The target is a bacterial BolA family transcriptional regulator: MSVTDTLTQKLREAFTPESLDVIDESNLHEGHAGHSGRSETHFRVHIVSPAFAGKSRIERHRMVNDLLAAELKGGVHALAIKAKAPGEA

The starting binder is a nanobody, numbered sequentially along its chain: EVQLVESGGGVVQPGGSLRLSCAASGFTVSKRLMSWVRQAPGKGPEWVSWIDTGDGEIFYADSVKGRFTISRDNSKNTLYLQMNSLRPEDTALYYCATDDDDVIWVGSSSQGTLVTVSS

In silico complex, binder last:
């Protein structure tokens, strides 16, 4: 199972999102510090979920980072996350 | 262009103190969610503190609560991390991070500043 599939599955199971995009952006960051030469190291995530309703930006940051801790410890070097409640986007 | 430059790291004995600085350019630190992240060798990144916009929320990880203080100086467009009662497990590369408006960015856009706590 790819890292993209793993991220997607975890986010769907944890947050039951109304919309979810997980985009591998590793090729845009080739040659940057910390790039390992492997694919699936840099991701952009757009997620809209009722789980974020009433949550501060810090709370949303922590919720996503806690869920994805293993991936961030492993091969995922950078993650850009747009986490919204329904009606905010 | 957004740039973040960390400084203030060094070698310090257990129980010692350091103040880290993160000089920002290309944006106003008070208008973005700012954070301090550390990464020890062979470990994943750990977010140790956040400070939100304006007079917004401040948060500390349990591992540093009571010992570390995040602050900013808007006149210098600079974020700070005051680290007291340092322990060997605080040894890590420290870097600051910012999100862009409503995007939470995780990862380093800078080289960071190394803190080594050792006797």
């Amino acid at each position: 199972m790819s890292v993209t599939d793993t991220l997607t599955q975890k986010l769907r199971e944890a947050f039951t999102p109304e919309s979810l995009d997980v985009i591998d952006e590793s090729n845009l960051h080739e040659g940057h510090a910390g790039h390992s030469g492997r694919s699936e190291t840099h991701f952009r995530v757009h997620i809209v979920s009722p789980a974020f309703a009433g949550k501060s930006r810090i709370e949303r940051h922590r919720m996503v980072n806690d869920l994805l801790a293993a991936e961030l410890k492993g091969g995922v070097h950078a993650l850009a996350i747009k986490a919204k409640a329904p009606g905010e986007a | 262009e957004v740039q973040l430059v960390e400084s203030g790291g060094g070698v310090v004995q257990p129980g010692g103190s350091l103040r880290l600085s993160c000089a920002a350019s290309g944006f106003t630190v008070s208008k973005r969610l700012m954070s301090w992240v550390r990464q020890a060798p062979g470990k994943g990144p750990e977010w140790v503190s956040w400070i939100d916009t304006g007079d917004g929320e401040i948060f500390y990880a349990d591992s540093v609560k009571g010992r570390f203080t995040i602050s900013r100086d808007n006149s210098k467009n600079t974020l700070y991390l005051q680290m007291n009662s340092l322990r060997p497990e605080d040894t890590a590369l420290y870097y600051c991070a910012t999100d862009d408006d409503d995007v939470i960015w995780v990862g380093s856009s800078s080289q960071g500043t190394l803190v080594t706590v050792s006797s």

All structures and binding outcomes described here are computed, and none has been measured.

The first candidate carries the binder mutations L33Y+D52A+V103W. In the starting design, Leu33 rests against target Arg57, Ile58 and His61, Asp52 grazes the first two, and Val103 lies on target Ala80 and Lys82. The calculation disfavors the combination, so the starting design remains the template, the best design so far. No reliable binding pose emerges; the larger rings may crowd the interface, but no single mutation can be blamed.

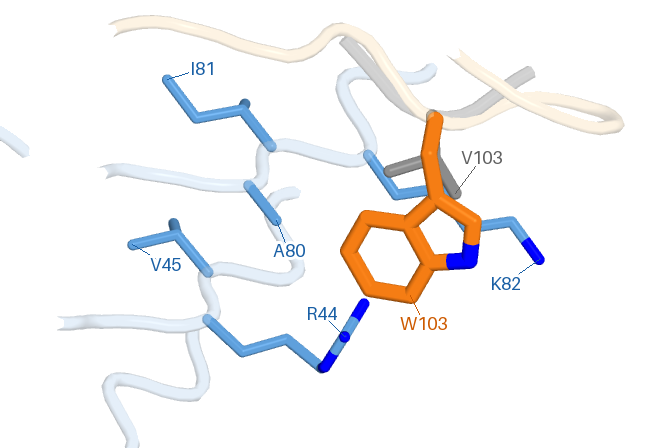
V103W near target Arg44, Ala80 and Lys82, with the old side chain gray, the new one orange and target residues blue. Dashes in these pictures mark polar contacts in a single prediction; a bond that most other predictions lack is treated as absent in the text.

I104F+W105Y+V106F alters a binder segment paired with a target strand. Ile104 touches target His61 and Ile81, Trp105 covers target Ala80, and Val106 meets target Leu72 and Leu79. This candidate is superior by the score and becomes the template. The backbone hydrogen bonds to target Ile81 and Leu79 persist, while Phe104 reaches target Arg57, Arg60 and His61, Tyr105 stays on Ala80 and Phe106 on Leu72. Binder Trp50 also gains a hydrogen bond to His61. The phenyl rings may better fill the space between the target's strand and helices, though the three mutations share the credit.

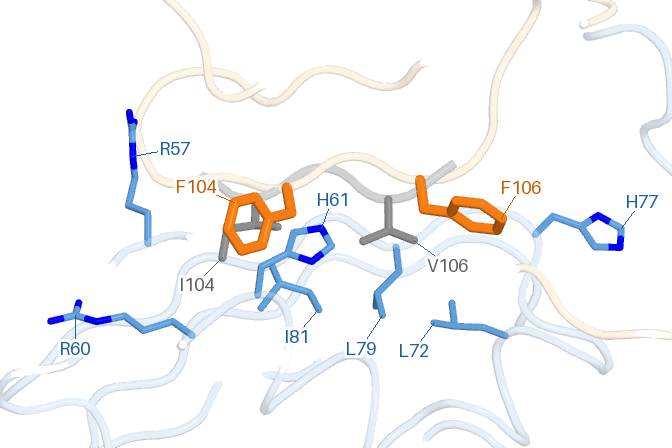
V106F and I104F among target Arg57, Arg60, His61, Leu72, Leu79 and Ile81.

Next, L33W+F59E replaces a leucine lying on target Arg57 and Ile58 and a phenylalanine on target Ile58 and Arg62. The pair is predicted to be highly damaging and is dropped. The binder cannot be placed with confidence, perhaps because tryptophan is too large to sit against the helix.

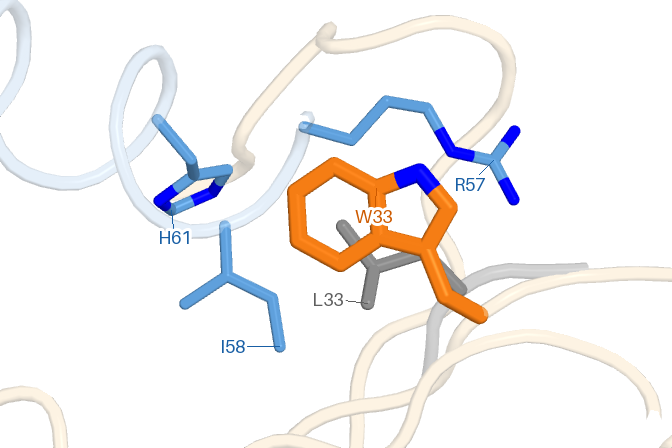
L33W laid onto the earlier pose, beside target Arg57, Ile58 and His61.

T53Q lengthens a residue that only brushes target Arg57. The score is essentially unchanged, and Thr53 stays. Gln53 lies against Arg57 and hydrogen-bonds to it, but that bond may only repay the cost of displacing water and ordering a flexible side chain.

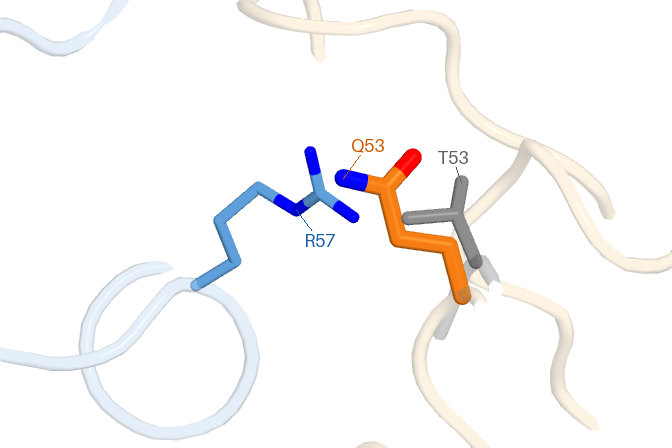
T53Q beside target Arg57.

In L33T+F104V+G107D, the original leucine touches target Arg57 and Ile58, the phenylalanine meets target Arg57, Arg60 and His61, and the glycine skims target His77 and Ala78. The calculation strongly disfavors this candidate, leaving the template as it was. There is no dependable pose to inspect, although shrinking two hydrophobic side chains plausibly removes support along the helix.

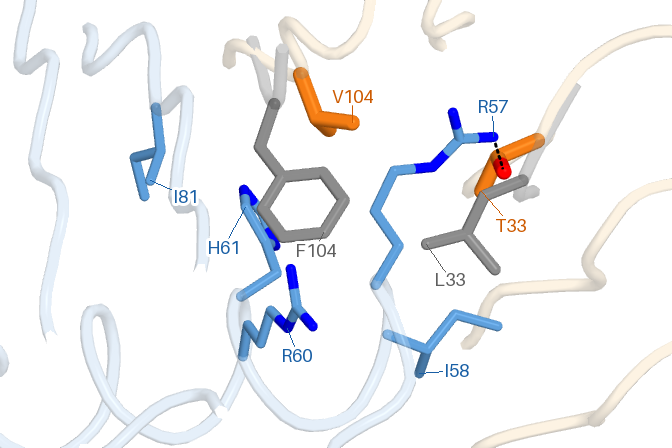
F104V and L33T with target Arg57, Ile58, Arg60, His61 and Ile81.

D52W+T53Q changes Asp52, which in this template forms a salt bridge with target Arg57, and the neighboring threonine at that arginine's edge. Binding is predicted to weaken greatly, and neither mutation is kept. No convincing pose is found. Since T53Q alone is tolerated, the bulky tryptophan is the likelier cause.

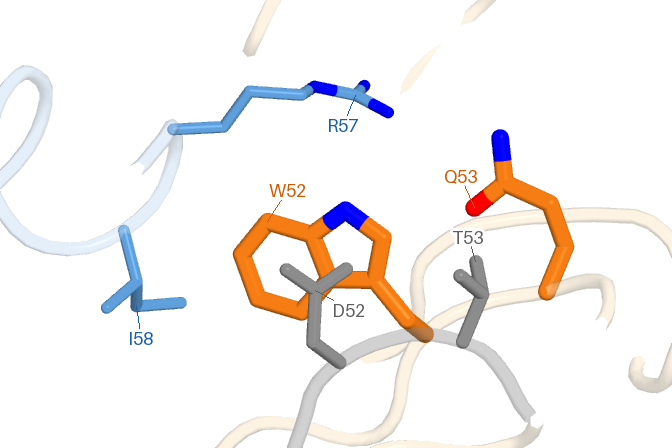
D52W and T53Q near target Arg57 and Ile58.

F59E now comes alone, replacing the ring that lies on target Ile58 and Arg62. It is predicted to be tolerated, without benefit, and is not adopted. Glu59 keeps the Ile58 contact and forms a salt bridge with Arg62. Elsewhere, binder Ser108 gains a backbone bond to target His77, while some contacts with target His61 and Leu72 disappear, so gains and losses may cancel. This also points to Trp33 as the main liability in L33W+F59E.

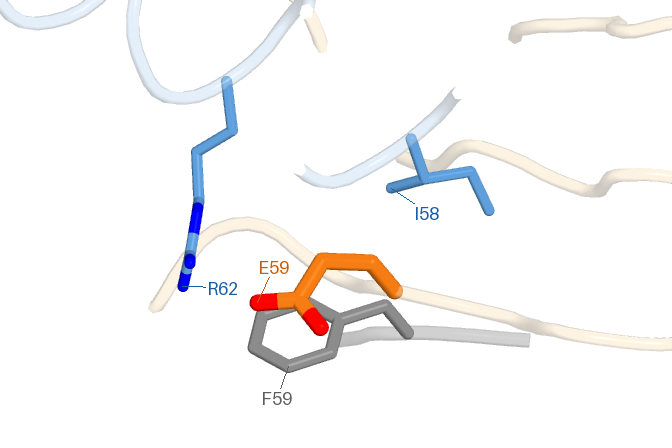
F59E with target Ile58 and Arg62.

V29I+G107D pairs a position lacking any steady target contact with the glycine that skims target His77 and Ala78. The calculation favors it, and both mutations enter the template. Ile29 still makes no lasting contact, whereas Asp107 settles on Ala78. Binder Ser108 gains hydrogen bonds to the His77 backbone and binder Trp47 meets target Leu72, though Trp50 loses its bond to target His61. Replacing a flexible glycine may steady the end of the paired strand, but a contribution from Ile29 cannot be excluded.

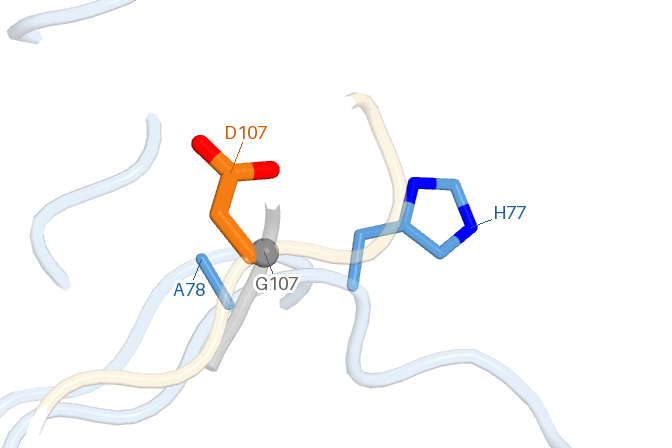
G107D beside target His77 and Ala78.

With K31R+V103T, the outgoing lysine scarcely reaches target Arg57, and the valine sits on target Ala80 and Lys82. The pair is predicted to be advantageous and is carried forward. Arg31 has no steady contact, Thr103 retains Ala80, and binder Asp101 gains a backbone hydrogen bond to Lys82. Threonine keeps valine's strand-friendly branching and may suit a partly exposed site better, though its effect is not isolated.

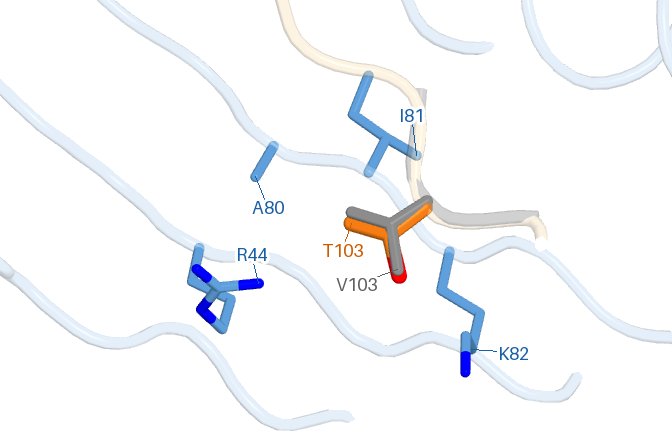
V103T near target Arg44, Ala80, Ile81 and Lys82.

F104L exchanges the ring resting on target His61 for an aliphatic side chain. The result is inferior by the score, so Phe104 stays. Leu104 preserves both the His61 contact and the backbone bond to target Ile81, which suggests that a flat aromatic face fits the histidine better.

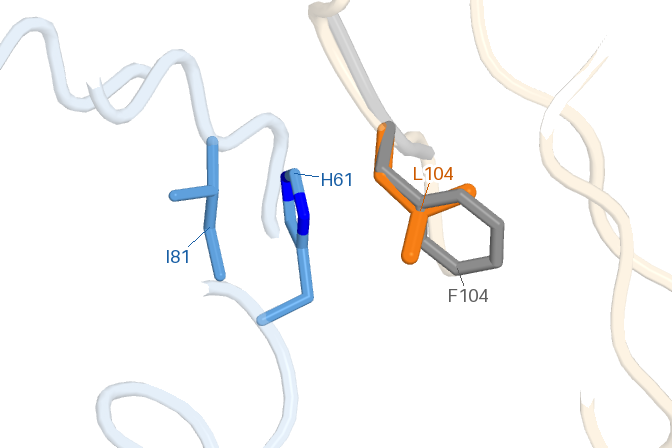
F104L with target His61 and Ile81.

F104I+D107G restores two starting residues where the template touches target His61 and Ala78. This reversion is heavily disfavored by the calculation and is discarded. Ile104 meets target Arg60 and His61 and keeps its backbone bond, but Gly107 merely grazes target His77. Among other shifts, binder Trp47 leaves target Leu72 and binder Asp102 loses a salt bridge to target Arg57. Losing the ring and loosening the backbone probably both matter.

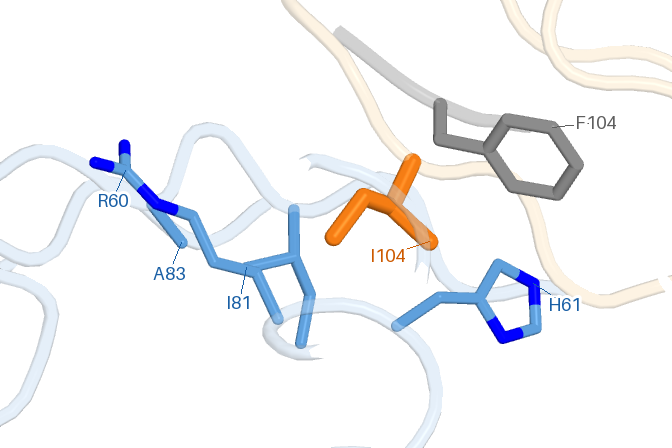
F104I among target Arg60, His61, Ile81 and Ala83.

D102W replaces an aspartate that forms salt bridges with target Arg57 and Lys84. It is predicted to weaken binding sharply, and the template is unchanged. Trp102 makes only glancing contact with target Arg57, Ile81 and Lys82. The likely problem is that charge pairing on a basic patch is given up for very little packing.

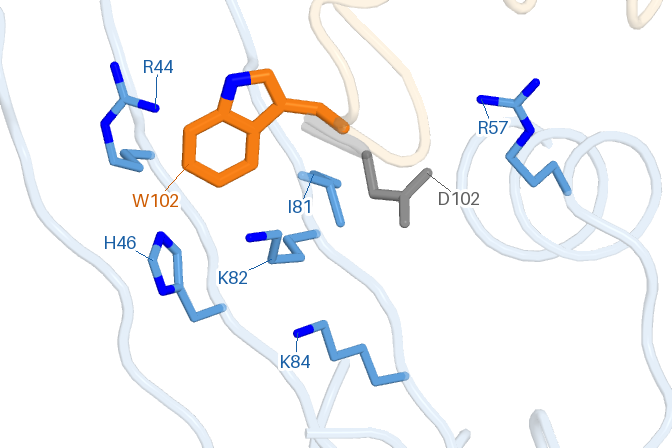
D102W near target Arg57, Ile81, Lys82 and Lys84.

D100Y changes a residue with no steady target contact. By the score this candidate is superior, and it becomes the template. Tyr100 has no steady contact either. Binder Thr103 gains contact with target Ile81, while Asp101 loses its bond to target Lys82 and Asp102 its bridge to target Arg57. These contacts do not explain the gain; an effect on loop shape is one possibility.

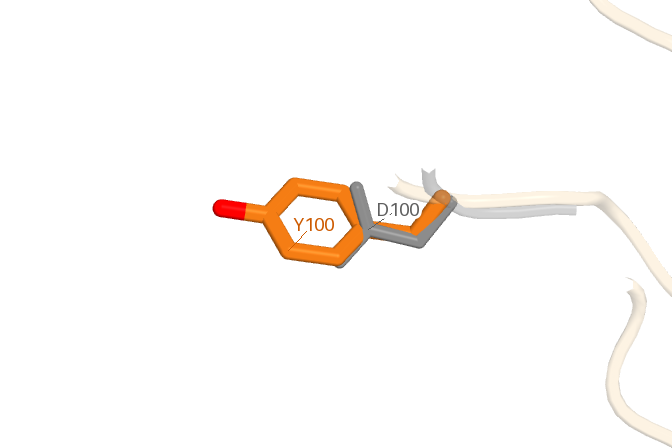
D100Y, with no target residue close enough to be drawn.

F59E+D107Y alters the phenylalanine on target Ile58 and Arg62 and the aspartate on target Ala78. The combination is predicted to be very damaging and is set aside. Glu59 again bridges to Arg62 and Tyr107 still touches Ala78, but binder Ser108 loses a hydrogen bond to the backbone of target His77. Because F59E was neutral on an earlier template, suspicion falls on Tyr107.

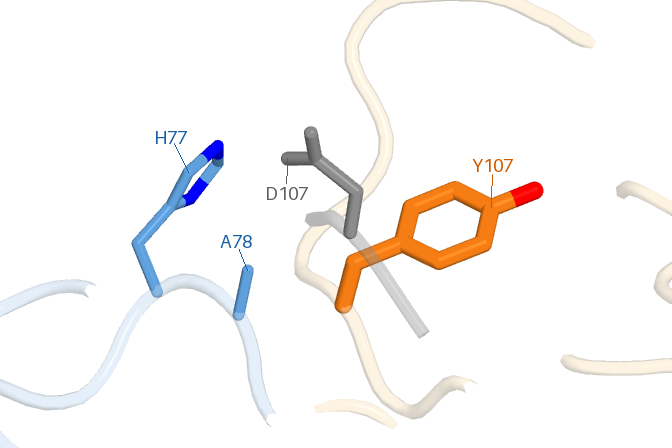
D107Y beside target His77 and Ala78.

D107N swaps the aspartate on target Ala78 for a neutral residue of nearly the same shape. It is far inferior by the score, and Asp107 remains. Asn107 touches Ala78 too, so the contacts offer no explanation. The negative charge appears to matter, even without an identified salt bridge.

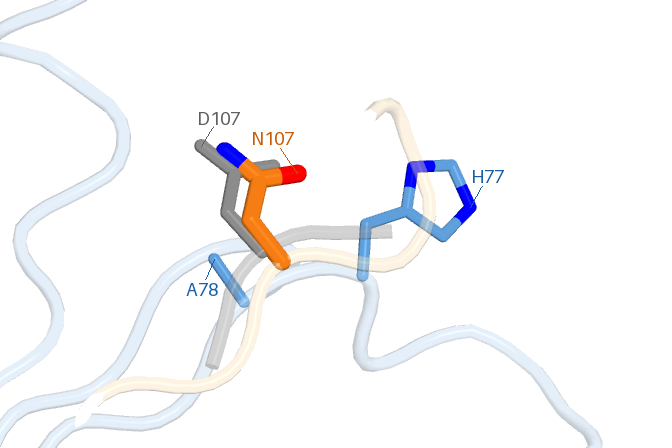
D107N beside target His77 and Ala78.

I51M+D52Q replaces an isoleucine that grazes target Ile58 and the aspartate bridging to target Arg57. The calculation is about indifferent, so the template stands. Met51 stays marginal, and Gln52 only brushes Arg57 and Ile58. This salt bridge seems dispensable, which supports bulk as the trouble with Trp52 earlier.

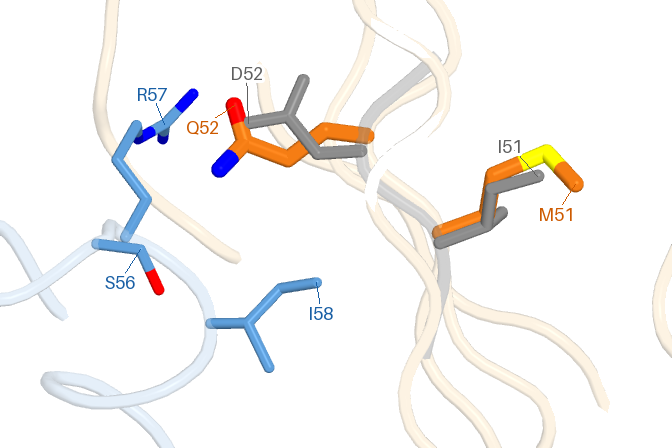
D52Q and I51M near target Ser56, Arg57 and Ile58.

D102I+F104M+F106E changes the residues that contact target Lys84, His61 and Leu72, respectively. Predicted binding weakens severely, and the candidate is rejected. The pose shifts: Ile102 hardly reaches target Ala80, Met104 and Glu106 hold no steady contact, and their backbone bonds to the target strand vanish. Binder Leu33 and Asp99 also lose target Arg57. Placing a charge on a hydrophobic patch while removing a salt bridge and both rings may be enough to unseat the segment.

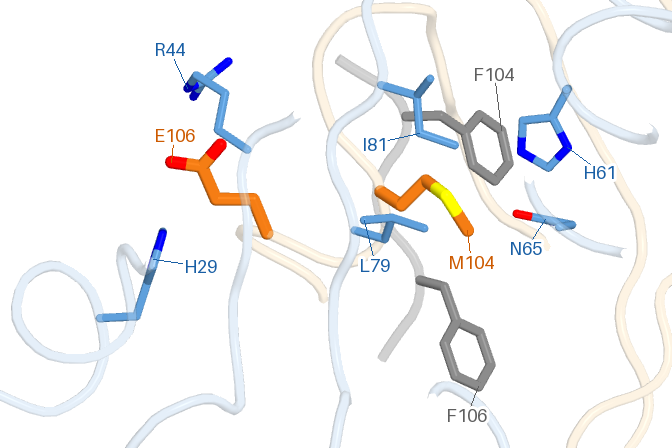
F104M and F106E, with the old binder laid onto the new pose, near target His61, Asn65, Leu79 and Ile81.

Y105K replaces the ring covering target Ala80. The calculation disfavors it, and Tyr105 is retained. Lys105 still touches Ala80, but a flexible chain probably covers it less well, and a positive charge may be unwelcome near target Arg44.

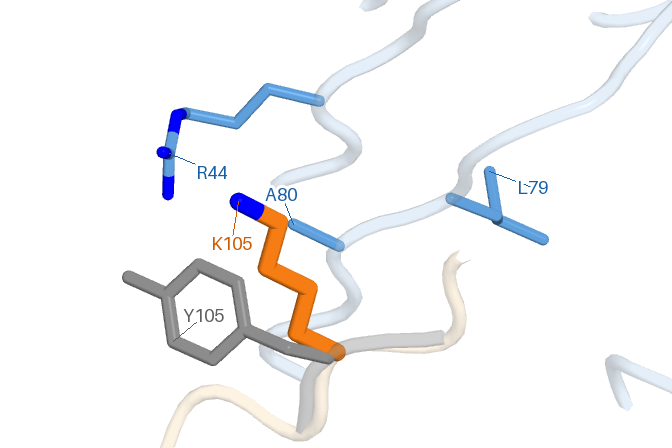
Y105K with target Arg44, Leu79 and Ala80.

T53S+F104I changes a threonine now without steady contact and the phenylalanine on target His61. It is predicted to be strongly damaging and is not kept. Ser53 hydrogen-bonds to target Arg57 and Ile104 touches target His61 and Ile81, but binder Trp50 loses its packing against His61. Given the other results at position 104, loss of the ring is the likelier cause, though Ser53 is not tested alone.

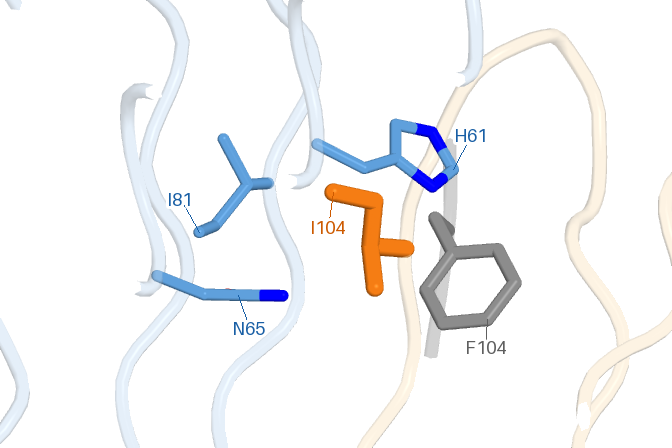
F104I among target His61, Asn65 and Ile81.

The best design overall carries V29I+K31R+D100Y+V103T+I104F+W105Y+V106F+G107D. It is far superior to the start by the score, and its interface is predicted with confidence.

Its sequence is: EVQLVESGGGVVQPGGSLRLSCAASGFTISRRLMSWVRQAPGKGPEWVSWIDTGDGEIFYADSVKGRFTISRDNSKNTLYLQMNSLRPEDTALYYCATDYDDTFYFDSSSQGTLVTVSS

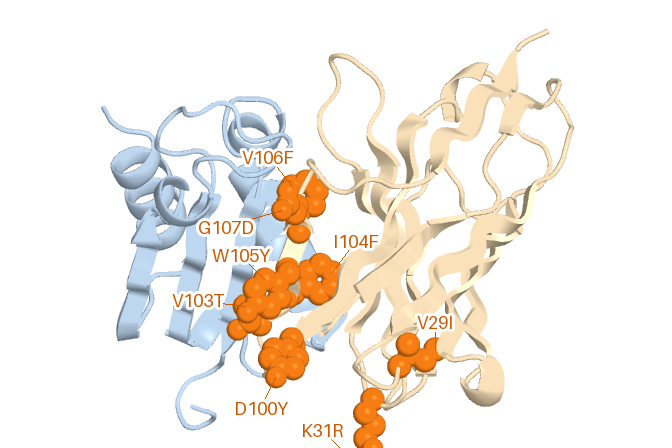
The whole final complex, with the target pale blue, the binder pale orange and side chains that differ from the start as orange spheres.

The predictions favor a binder that pairs with the target's strand, through backbone hydrogen bonds from binder positions 104, 106 and 108 to target Ile81, Leu79 and His77. Along this segment they prefer an acid at 102 for target Lys84, an aromatic ring at 104 against target His61, another at 105 over target Ala80, and aspartate at 107 on target Ala78, where even asparagine is a poor substitute. A small branched residue at 103 and a hydrophobic one at 106, facing target Leu72, also fit, although neither is tested alone. Tyrosine is favored at 100 despite having no steady contact.

Against the target's helical face, from Arg57 to Leu72, the modelled interface rests on binder Leu33, Pro45, Trp47, Trp50 and Phe59, with binder Asp52 and Asp99 pairing with Arg57. New polar contacts from positions 53 and 59 bring no predicted gain. The calculations argue against bulky rings at 33, 52, 102 and 107, lysine at 105, aliphatic replacements for Phe104 and, less certainly, a charge at 106 or a return to glycine at 107.